Target, a phage XkdN-like protein from Bacillota: MIEKLKLKVPIDINGETVNEIPYDFDVLTAKDKINVGKKFKAAGFTGSVQELDPDYHLFIFAEAVIKADKNITEQDVMRMSMKDTITASSLVRNYFFLDSEEFYRTITSEEESPK

Starting binder, a nanobody: QVQLVESGGGLVQAGGSLRLSCAVSGRTSLIPLYGWFRQAPGKEREFVAGIGARGDRTYVADSAKGRFTISRDNAKNSVYLQMDSLKPEDTALYYCAAAKLILPGFKLTPENFDYWGQGTQVTVSS

A model of the two together, with the target as the first chain:
Amino acid sequence: MIEKLKLKVPIDINGETVNEIPYDFDVLTAKDKINVGKKFKAAGFTGSVQELDPDYHLFIFAEAVIKADKNITEQDVMRMSMKDTITASSLVRNYFFLDSEEFYRTITSEEESPK
Amino acid sequence: QVQLVESGGGLVQAGGSLRLSCAVSGRTSLIPLYGWFRQAPGKEREFVAGIGARGDRTYVADSAKGRFTISRDNAKNSVYLQMDSLKPEDTALYYCAAAKLILPGFKLTPENFDYWGQGTQVTVSS
């Protein structure tokens, strides 16, 4: 299903200022996950655990945007504000990665900053 | 918009059991987490149990561990709290809640949940 992310800070896409970006998580496949992982590594992210990395989640979000609207590029997505990037990566984490043991420890920890 | 309606509360003797139900409706496709909270007279609302909307991961407060079990039924769009070995200190108004979005730094506290039911009263007599 195509959803919309309402932007806190509008961006320009194809010469137009937009205040929302479409995305579709349900059309992403295992092949998409692998291909995004390769792009992530090629961008220099070689020492991280991908499933826990909010930057990896942002790359997944960008793929979901491209699947929803082929006229939007990854570069367009990467122009989003920091505020909107935090929301975008959290949407991916919430949809795909909440059952990980590492995330469970993070949100149930009482004594320290989670990891 | 999400609506939550609790039911199943009542009066029960200590050591007894109750099953609370939460009927969920509205735009739920992006909801990541449902929870049960409770508020005893003169106390702050506190987390009891939580369940992921698309997985099997559950979260149970230490005070309820081993006694309470949270579950969901996707076909009925419902969340359940099975409460066993009830104690008088479990007496409270029990609320079903849903978080709209889990951001970094999220903890299982009332301010991080966005949608709330009206509550159902549980009274445990000694």
């Amino acid at each position: 299903m195509i959803e919309k992310l309402k932007l806190k800070v509008p961006i320009d896409i194809n010469g137009e200022t937009v205040n929302e970006i479409p995305y579709d998580f349900d059309v992403l496949t295992a092949k998409d996950k692998i291909n995004v992982g390769k792009k992530f590594k090629a961008a220099g992210f070689t020492g991280s655990v991908q499933e826990l990395d909010p930057d990896y989640h942002l790359f997944i979000f960008a793929e979901a945007v491209i699947k929803a609207d082929k006229n939007i590029t990854e570069q367009d997505v990467m122009r989003m504000s920091m505020k909107d990037t935090i929301t975008a990566s959290s949407l991916v984490r919430n949809y795909f990665f909440l059952d990980s043991e590492e995330f469970y420890r993070t949100i149930t920890s009482e004594e320290e900053s989670p990891k | 918009q999400v609506q939550l309606v609790e039911s199943g509360g009542g009066l029960v003797q200590a050591g007894g059991s109750l099953r609370l139900s939460c009927a969920v409706s509205g735009r739920t496709s992006l909801i990541p987490l449902y929870g049960w909270f409770r508020q005893a007279p003169g106390k702050e609302r506190e987390f009891v149990a939580g369940i992921g909307a698309r997985g099997d991961r559950t979260y149970v407060a230490d005070s309820a561990k081993g006694r309470f079990t949270i579950s969901r039924d996707n076909a009925k769009n419902s969340v359940y709290l099975q409460m066993d070995s009830l104690k008088p200190e479990d007496t409270a108004l029990y609320y079903c809640a849903a978080a709209k979005l889990i951001l970094p730094g999220f903890k299982l506290t009332p301010e991080n949940f966005d949608y709330w039911g009206q509550g159902t009263q549980v009274t445990v007599s000694s």

Numbering is sequential along each chain, with no antibody scheme. All structures and outcomes here were computed, and none was confirmed by experiment.

The site was mostly helical, offering hydrophobic side chains such as L91, L98, F103, Y104 and I107 alongside the polar N94 and the acidic E3 and E101. The nanobody's CDR1 lay against target E3, N94 and Y95, CDR2 ran from N94 to T108, and CDR3 reached from S90 to I107. Each variant carried binder replacements made on the incumbent, the best design up to that point.

## Variant 1: positions 29 and 106

S29→D with F106→S was predicted to weaken binding greatly, so the starting design stayed. In CDR1, S29 had hydrogen-bonded to target E3, and in CDR3, F106 had rested against target I107. The variant could not be placed reliably, but aspartate might have repelled the glutamate, and serine offered little to replace the ring's hydrophobic surface.

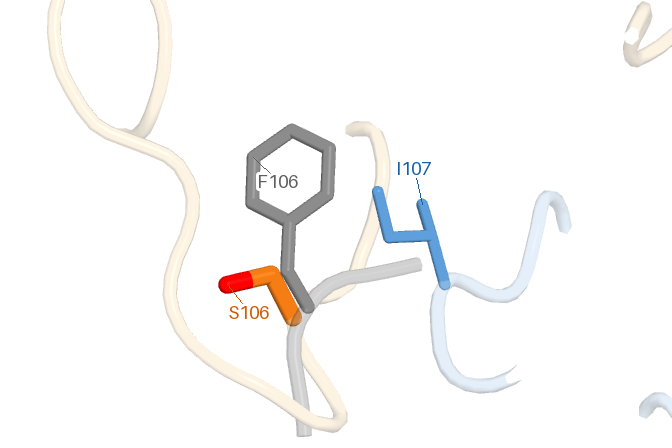
Binder F106→S beside target I107, with the old side chain gray, the new one orange and the target blue. Only one of the repeated predictions is pictured each time, with dashes for its possible hydrogen bonds; the discussion ignores those that don't recur across predictions.

## Variant 2: positions 30, 59 and 103

In the L30→K, Y59→W, L103→F variant, the binder's modelled hold was far weaker. L30 had lain against target E3 and Y95, Y59 in CDR2 had covered target Y104, I107 and T108, and L103 in CDR3 had grazed target I86 and S90. No dependable pose emerged, so crowding by the two larger aromatics was only a possibility.

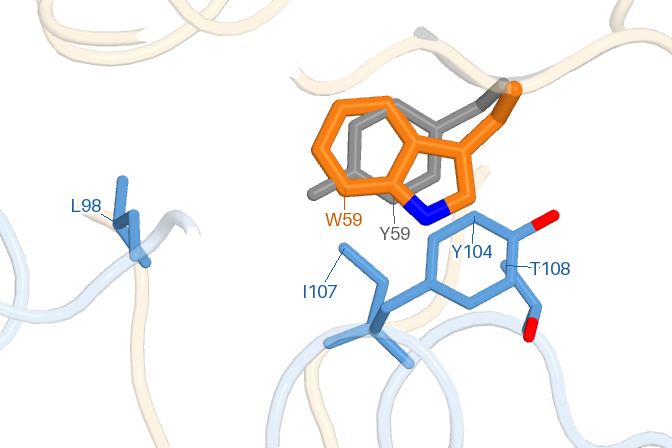
Binder Y59→W, laid onto the incumbent's pose, with target L98, Y104, I107 and T108.

## Variant 3: positions 32 and 54

Under P32→A and R54→H, interaction was predicted to be strongly disfavoured. P32 in CDR1 had sat against target N94, while R54 in CDR2 had hydrogen-bonded to that residue's backbone and leaned on target Y95. The new contacts were unresolved. Losing proline may have loosened the loop, and histidine may have lacked arginine's reach.

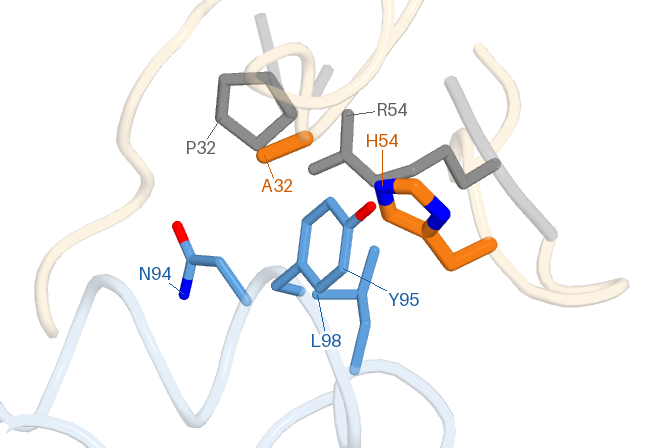
Binder R54→H and P32→A near target N94, Y95 and L98.

## Variant 4: positions 57, 102 and 107

The R57→F, I102→A, K107→R variant showed sharply reduced predicted binding. R57 in CDR2 had formed a salt bridge with target E101 and a hydrogen bond to the D99 backbone. In CDR3, I102 had nestled against target L98 and F103, and K107 had bonded to the target T106 backbone. The variant's placement was uncertain, though alanine plausibly left a hydrophobic gap.

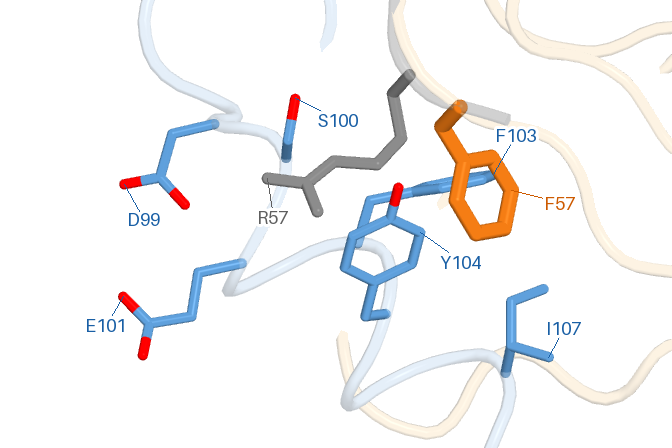
Binder R57→F with target D99, S100, E101, F103, Y104 and I107.

## Variant 5: positions 54, 56 and 59

With R54→Q, D56→K and Y59→F, computed binding came out far weaker than for the incumbent. In CDR2, R54 had engaged target N94 and Y95, the D56 backbone had bonded to target D99, and Y59 had covered target Y104, I107 and T108. Without a trustworthy pose, the shorter side chain, the charge reversal and the missing hydroxyl all remained suspects.

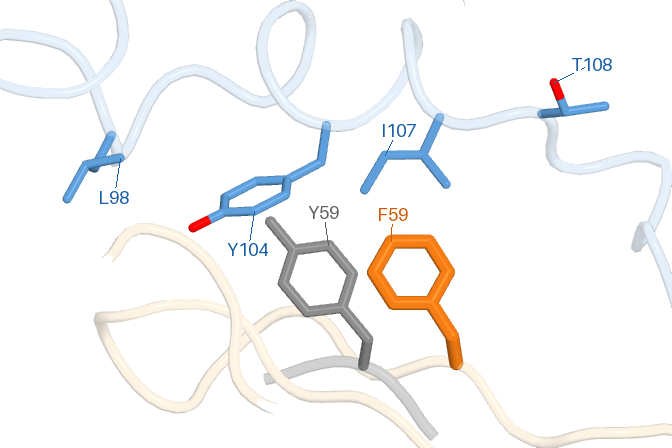
Binder Y59→F among target L98, Y104, I107 and T108.

## Variant 6: positions 30, 102 and 108

There was reason to expect that L30→Y, I102→N and L108→M made binding much weaker. All three originals had supplied aliphatic packing: L30 against target E3 and Y95, I102 against target L98 and F103, and L108 in CDR3 against target I107. No clear arrangement replaced these contacts, but polar asparagine seemed a poor partner for leucine and phenylalanine.

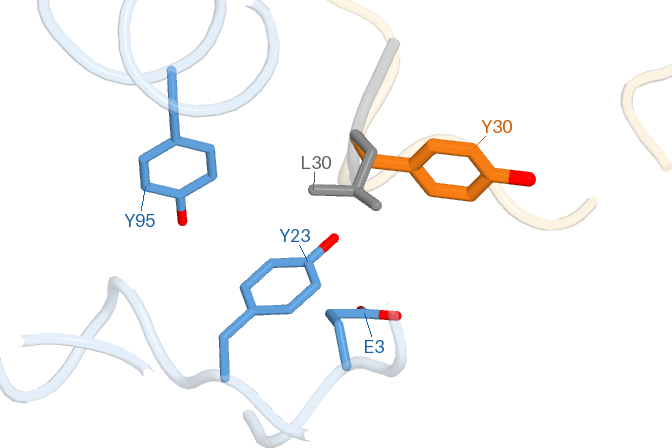
Binder L30→Y, superposed on the incumbent's pose, with target E3, Y23 and Y95.

## Variant 7: positions 33 and 57

L33→Y with R57→L strengthened predicted binding, and this variant became the incumbent. L33 in CDR1 had made no steady contact, whereas the tyrosine reached target F103. At position 57, leucine gave up arginine's bonds to target D99 and E101 and its packing with Y104, settling against L98, S100 and F103 instead.

Elsewhere, the binder's T58 backbone gained a hydrogen bond to target Y104, binder L101 reached target T87, and binder F106 met target F103, while binder R54 lost its contacts. Better cover of the hydrophobic patch around target F103 probably outweighed the lost polar bonds, though neither replacement could be credited alone.

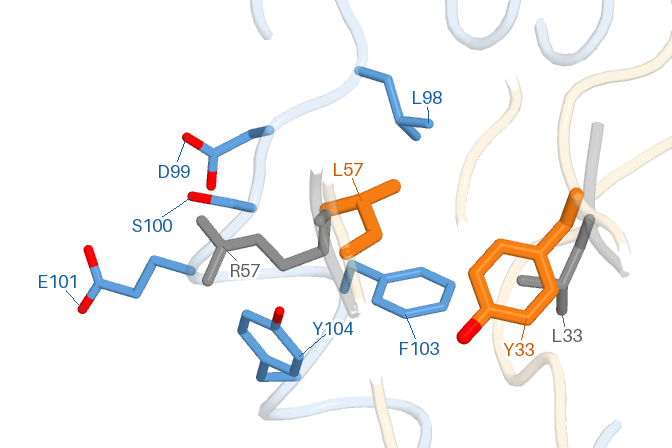
Binder R57→L and L33→Y with target residues L98 through Y104.

## Variant 8: positions 33 and 101

In the Y33→I, L101→F variant, the predicted grip was far weaker than the new incumbent's. Y33 had contacted target F103, and L101 in CDR3 had fitted against target T87, S90 and L91. The geometry was too uncertain to read, but isoleucine may have fallen short of the target ring, or phenylalanine may have crowded the helix.

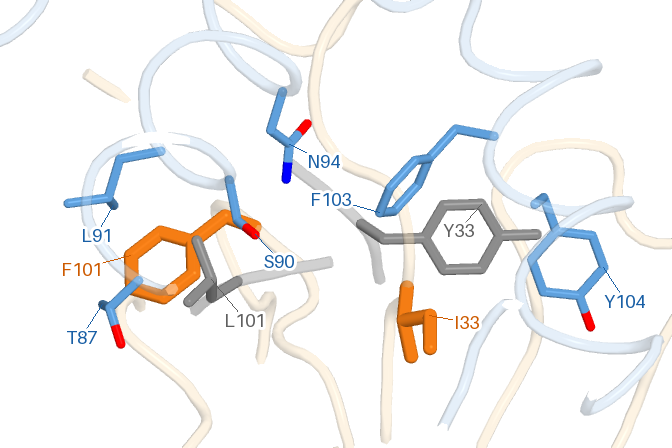
Binder L101→F and Y33→I with target T87, S90, L91 and F103.

## Variant 9: positions 108 and 112

Under L108→Y and N112→R, the modelled interaction was heavily disfavoured. Of these CDR3 residues, L108 had touched target I107, and N112 had had no consistent partner. The variant found no convincing pose. Tyrosine may have been too bulky, and the earlier contacts said nothing about the arginine's part.

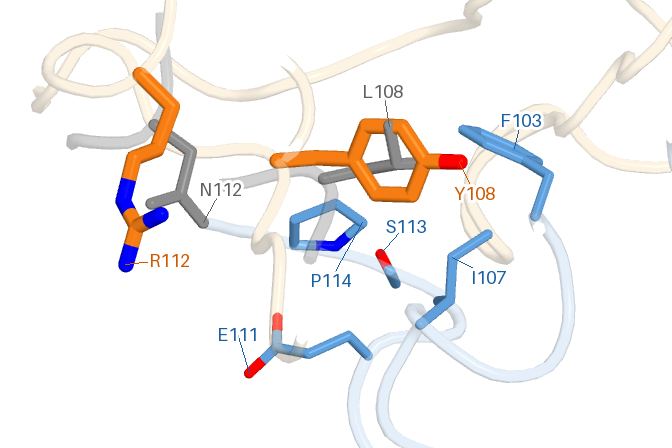
Binder L108→Y and N112→R near target F103, I107, E111, S113 and P114.

## Variant 10: positions 33 and 106

The Y33→F, F106→L variant showed much poorer computed binding. Both original rings had met target F103, and the variant could not be positioned with confidence. The tyrosine hydroxyl or the ring at 106 may have mattered, perhaps to loop shape, but the contacts did not explain so large a loss from such mild replacements.

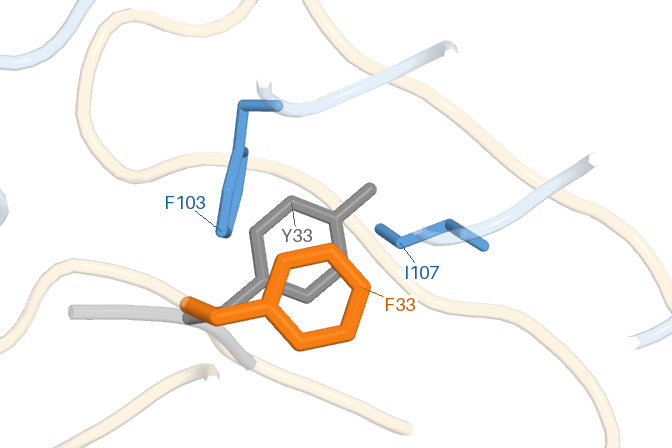
Binder Y33→F beside target F103 and I107.

## Variant 11: positions 53, 101 and 102

With A53→G, L101→V and I102→L, predicted binding came out stronger than for the incumbent, and all three were carried forward. Position 53 in CDR2 made no steady contact before or after. V101 kept target S90 and L91 but let go of T87. L102 retained the backbone hydrogen bond to target N94 and the packing with N94 and F103, but lost L98.

Binder P104 gained target I86, while binder F106 left target F103. These exchanges did not obviously explain the gain, and a subtle reseating of the loops was one possibility.

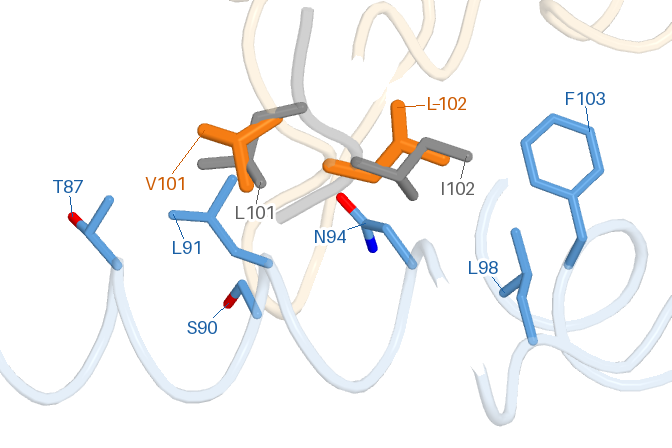
Binder I102→L and L101→V with target T87, S90, L91, N94, L98 and F103.

## Variant 12: positions 59, 102 and 104

Y59→D, L102→M and P104→E were expected, once modelled, to make binding far weaker. Y59 had covered target Y104, I107 and T108, L102 had held target N94 and F103, and P104 in CDR3 had abutted target I86. Although the new pose was indeterminate, bringing two carboxylates to largely hydrophobic surfaces would probably have carried a desolvation cost.

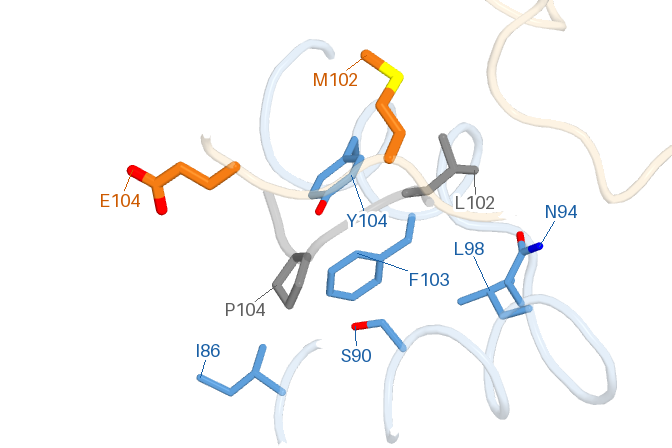
Binder L102→M and P104→E with target I86, S90, N94, L98 and F103.

## Variant 13: positions 105, 107 and 108

G105→D, K107→H and L108→W together weakened predicted binding severely. Along this stretch of CDR3, G105 had brushed target T106, K107 had hydrogen-bonded to target S109 and the T106 backbone, and L108 had met target I107. No reliable complex resulted. Lost glycine flexibility, histidine's shorter reach or tryptophan's bulk could each have contributed.

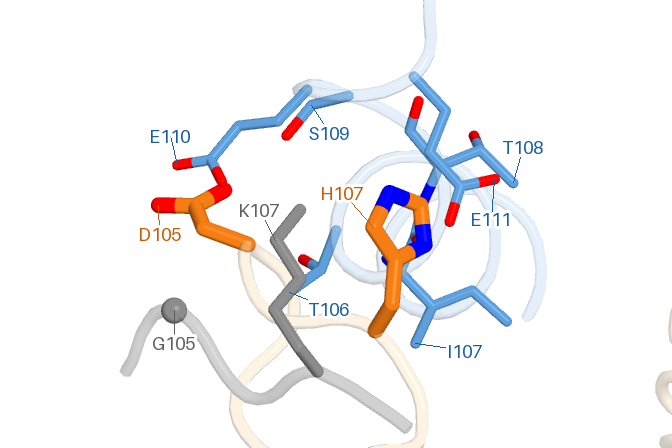
Binder K107→H and G105→D, overlaid on the incumbent's pose, with target T106 through E111.

## Variant 14: positions 29, 33 and 103

In the S29→F, Y33→I, L103→G variant, the computed hold was much weaker. S29 had only skimmed target E3, and L103 target I86, T87 and S90, whereas Y33 had pressed against target F103. The variant's orientation was unclear. Losing that tyrosine again coincided with a large drop, although glycine might also have slackened CDR3.

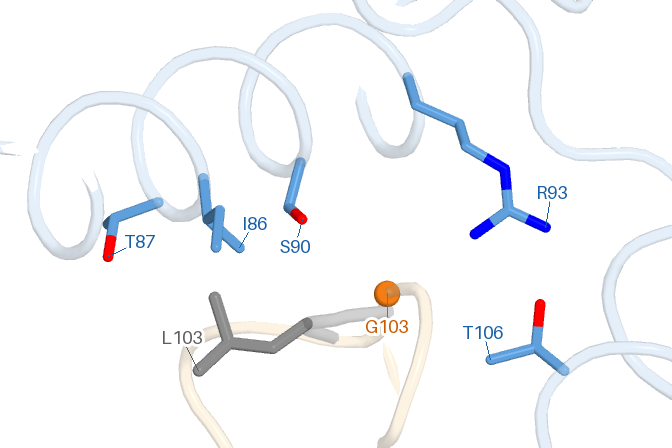
Binder L103→G near target I86, T87, S90, R93 and T106.

## Variant 15: positions 30 and 104

Under L30→I and P104→S, interaction was predicted to be greatly disfavoured. Here the new contacts could be read. L30 had spanned target E3, Y23 and Y95, but I30 kept only E3, and S104 lost proline's contact with target I86. Branching closer to the backbone apparently left isoleucine short of both tyrosines, so hydrophobic packing suffered in two places.

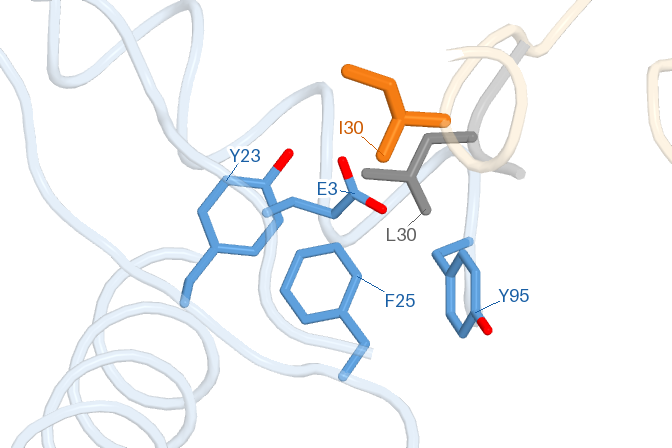
Binder L30→I with target E3, Y23, F25 and Y95.

## Variant 16: positions 57, 102 and 105

The L57→R, L102→I, G105→D variant showed far lower predicted binding. The restored arginine kept target F103 but lost L98 and S100, without recovering its salt bridge. I102 made the same contacts as leucine, D105 lost glycine's glancing contact with target T106, and binder F106 regained target I107. Thinner packing at 57 was a plausible cause, though aspartate may also have strained CDR3.

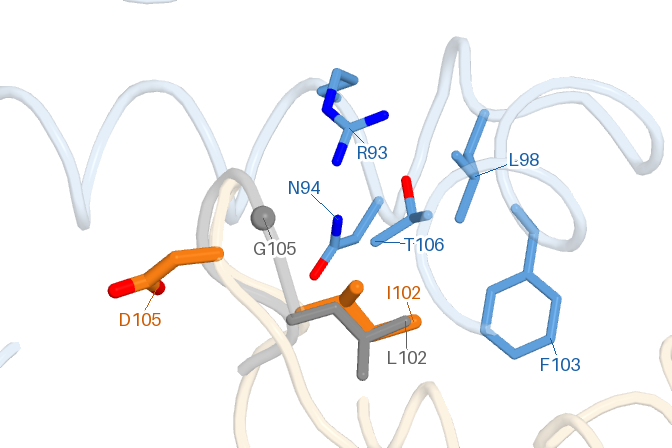
Binder L102→I and G105→D with target R93, N94, L98, F103 and T106.

## What the target wanted

The best design was variant 11, carrying L33→Y, A53→G, R57→L, L101→V and I102→L. Its predicted binding was far better than the starting design's, with moderate confidence in the interface.

Final sequence: QVQLVESGGGLVQAGGSLRLSCAVSGRTSLIPYYGWFRQAPGKEREFVAGIGGRGDLTYVADSAKGRFTISRDNAKNSVYLQMDSLKPEDTALYYCAAAKVLLPGFKLTPENFDYWGQGTQVTVSS

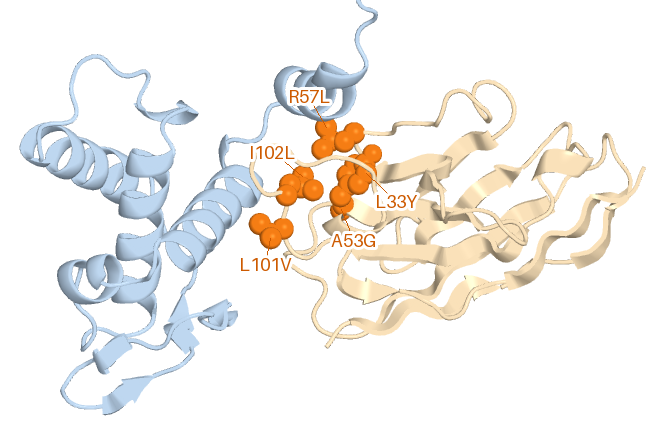
The final complex, with the target pale blue, the binder pale orange and side chains differing from the start as orange spheres.

The predictions favoured hydrophobic cover centred on target F103, supplied by binder tyrosine at 33 and leucines at 57 and 102. Around that centre, binder Y59 and L108 covered target I107, a compact V101 met target S90 and L91, P104 met target I86, and L30 reached target Y23 and Y95. Long basic side chains served the polar edges, with binder R27 pairing with target E3, R54 bonding to the target Y95 backbone, and K107 to target T106 and S109. The binder's backbone at 58 and 102 added hydrogen bonds to target Y104 and N94, respectively.

The predictions went against variants that put charged or polar residues at binder packing positions 30, 59, 102 or 104, returned arginine to 57, introduced aromatics at 101 or 108, or gave up Y33, F106, G105 or the prolines at 32 and 104. Because replacements always came in groups, each preference remained an inference. Even conservative pairs fared badly, suggesting that this surface needed the right side-chain shape as well as hydrophobicity.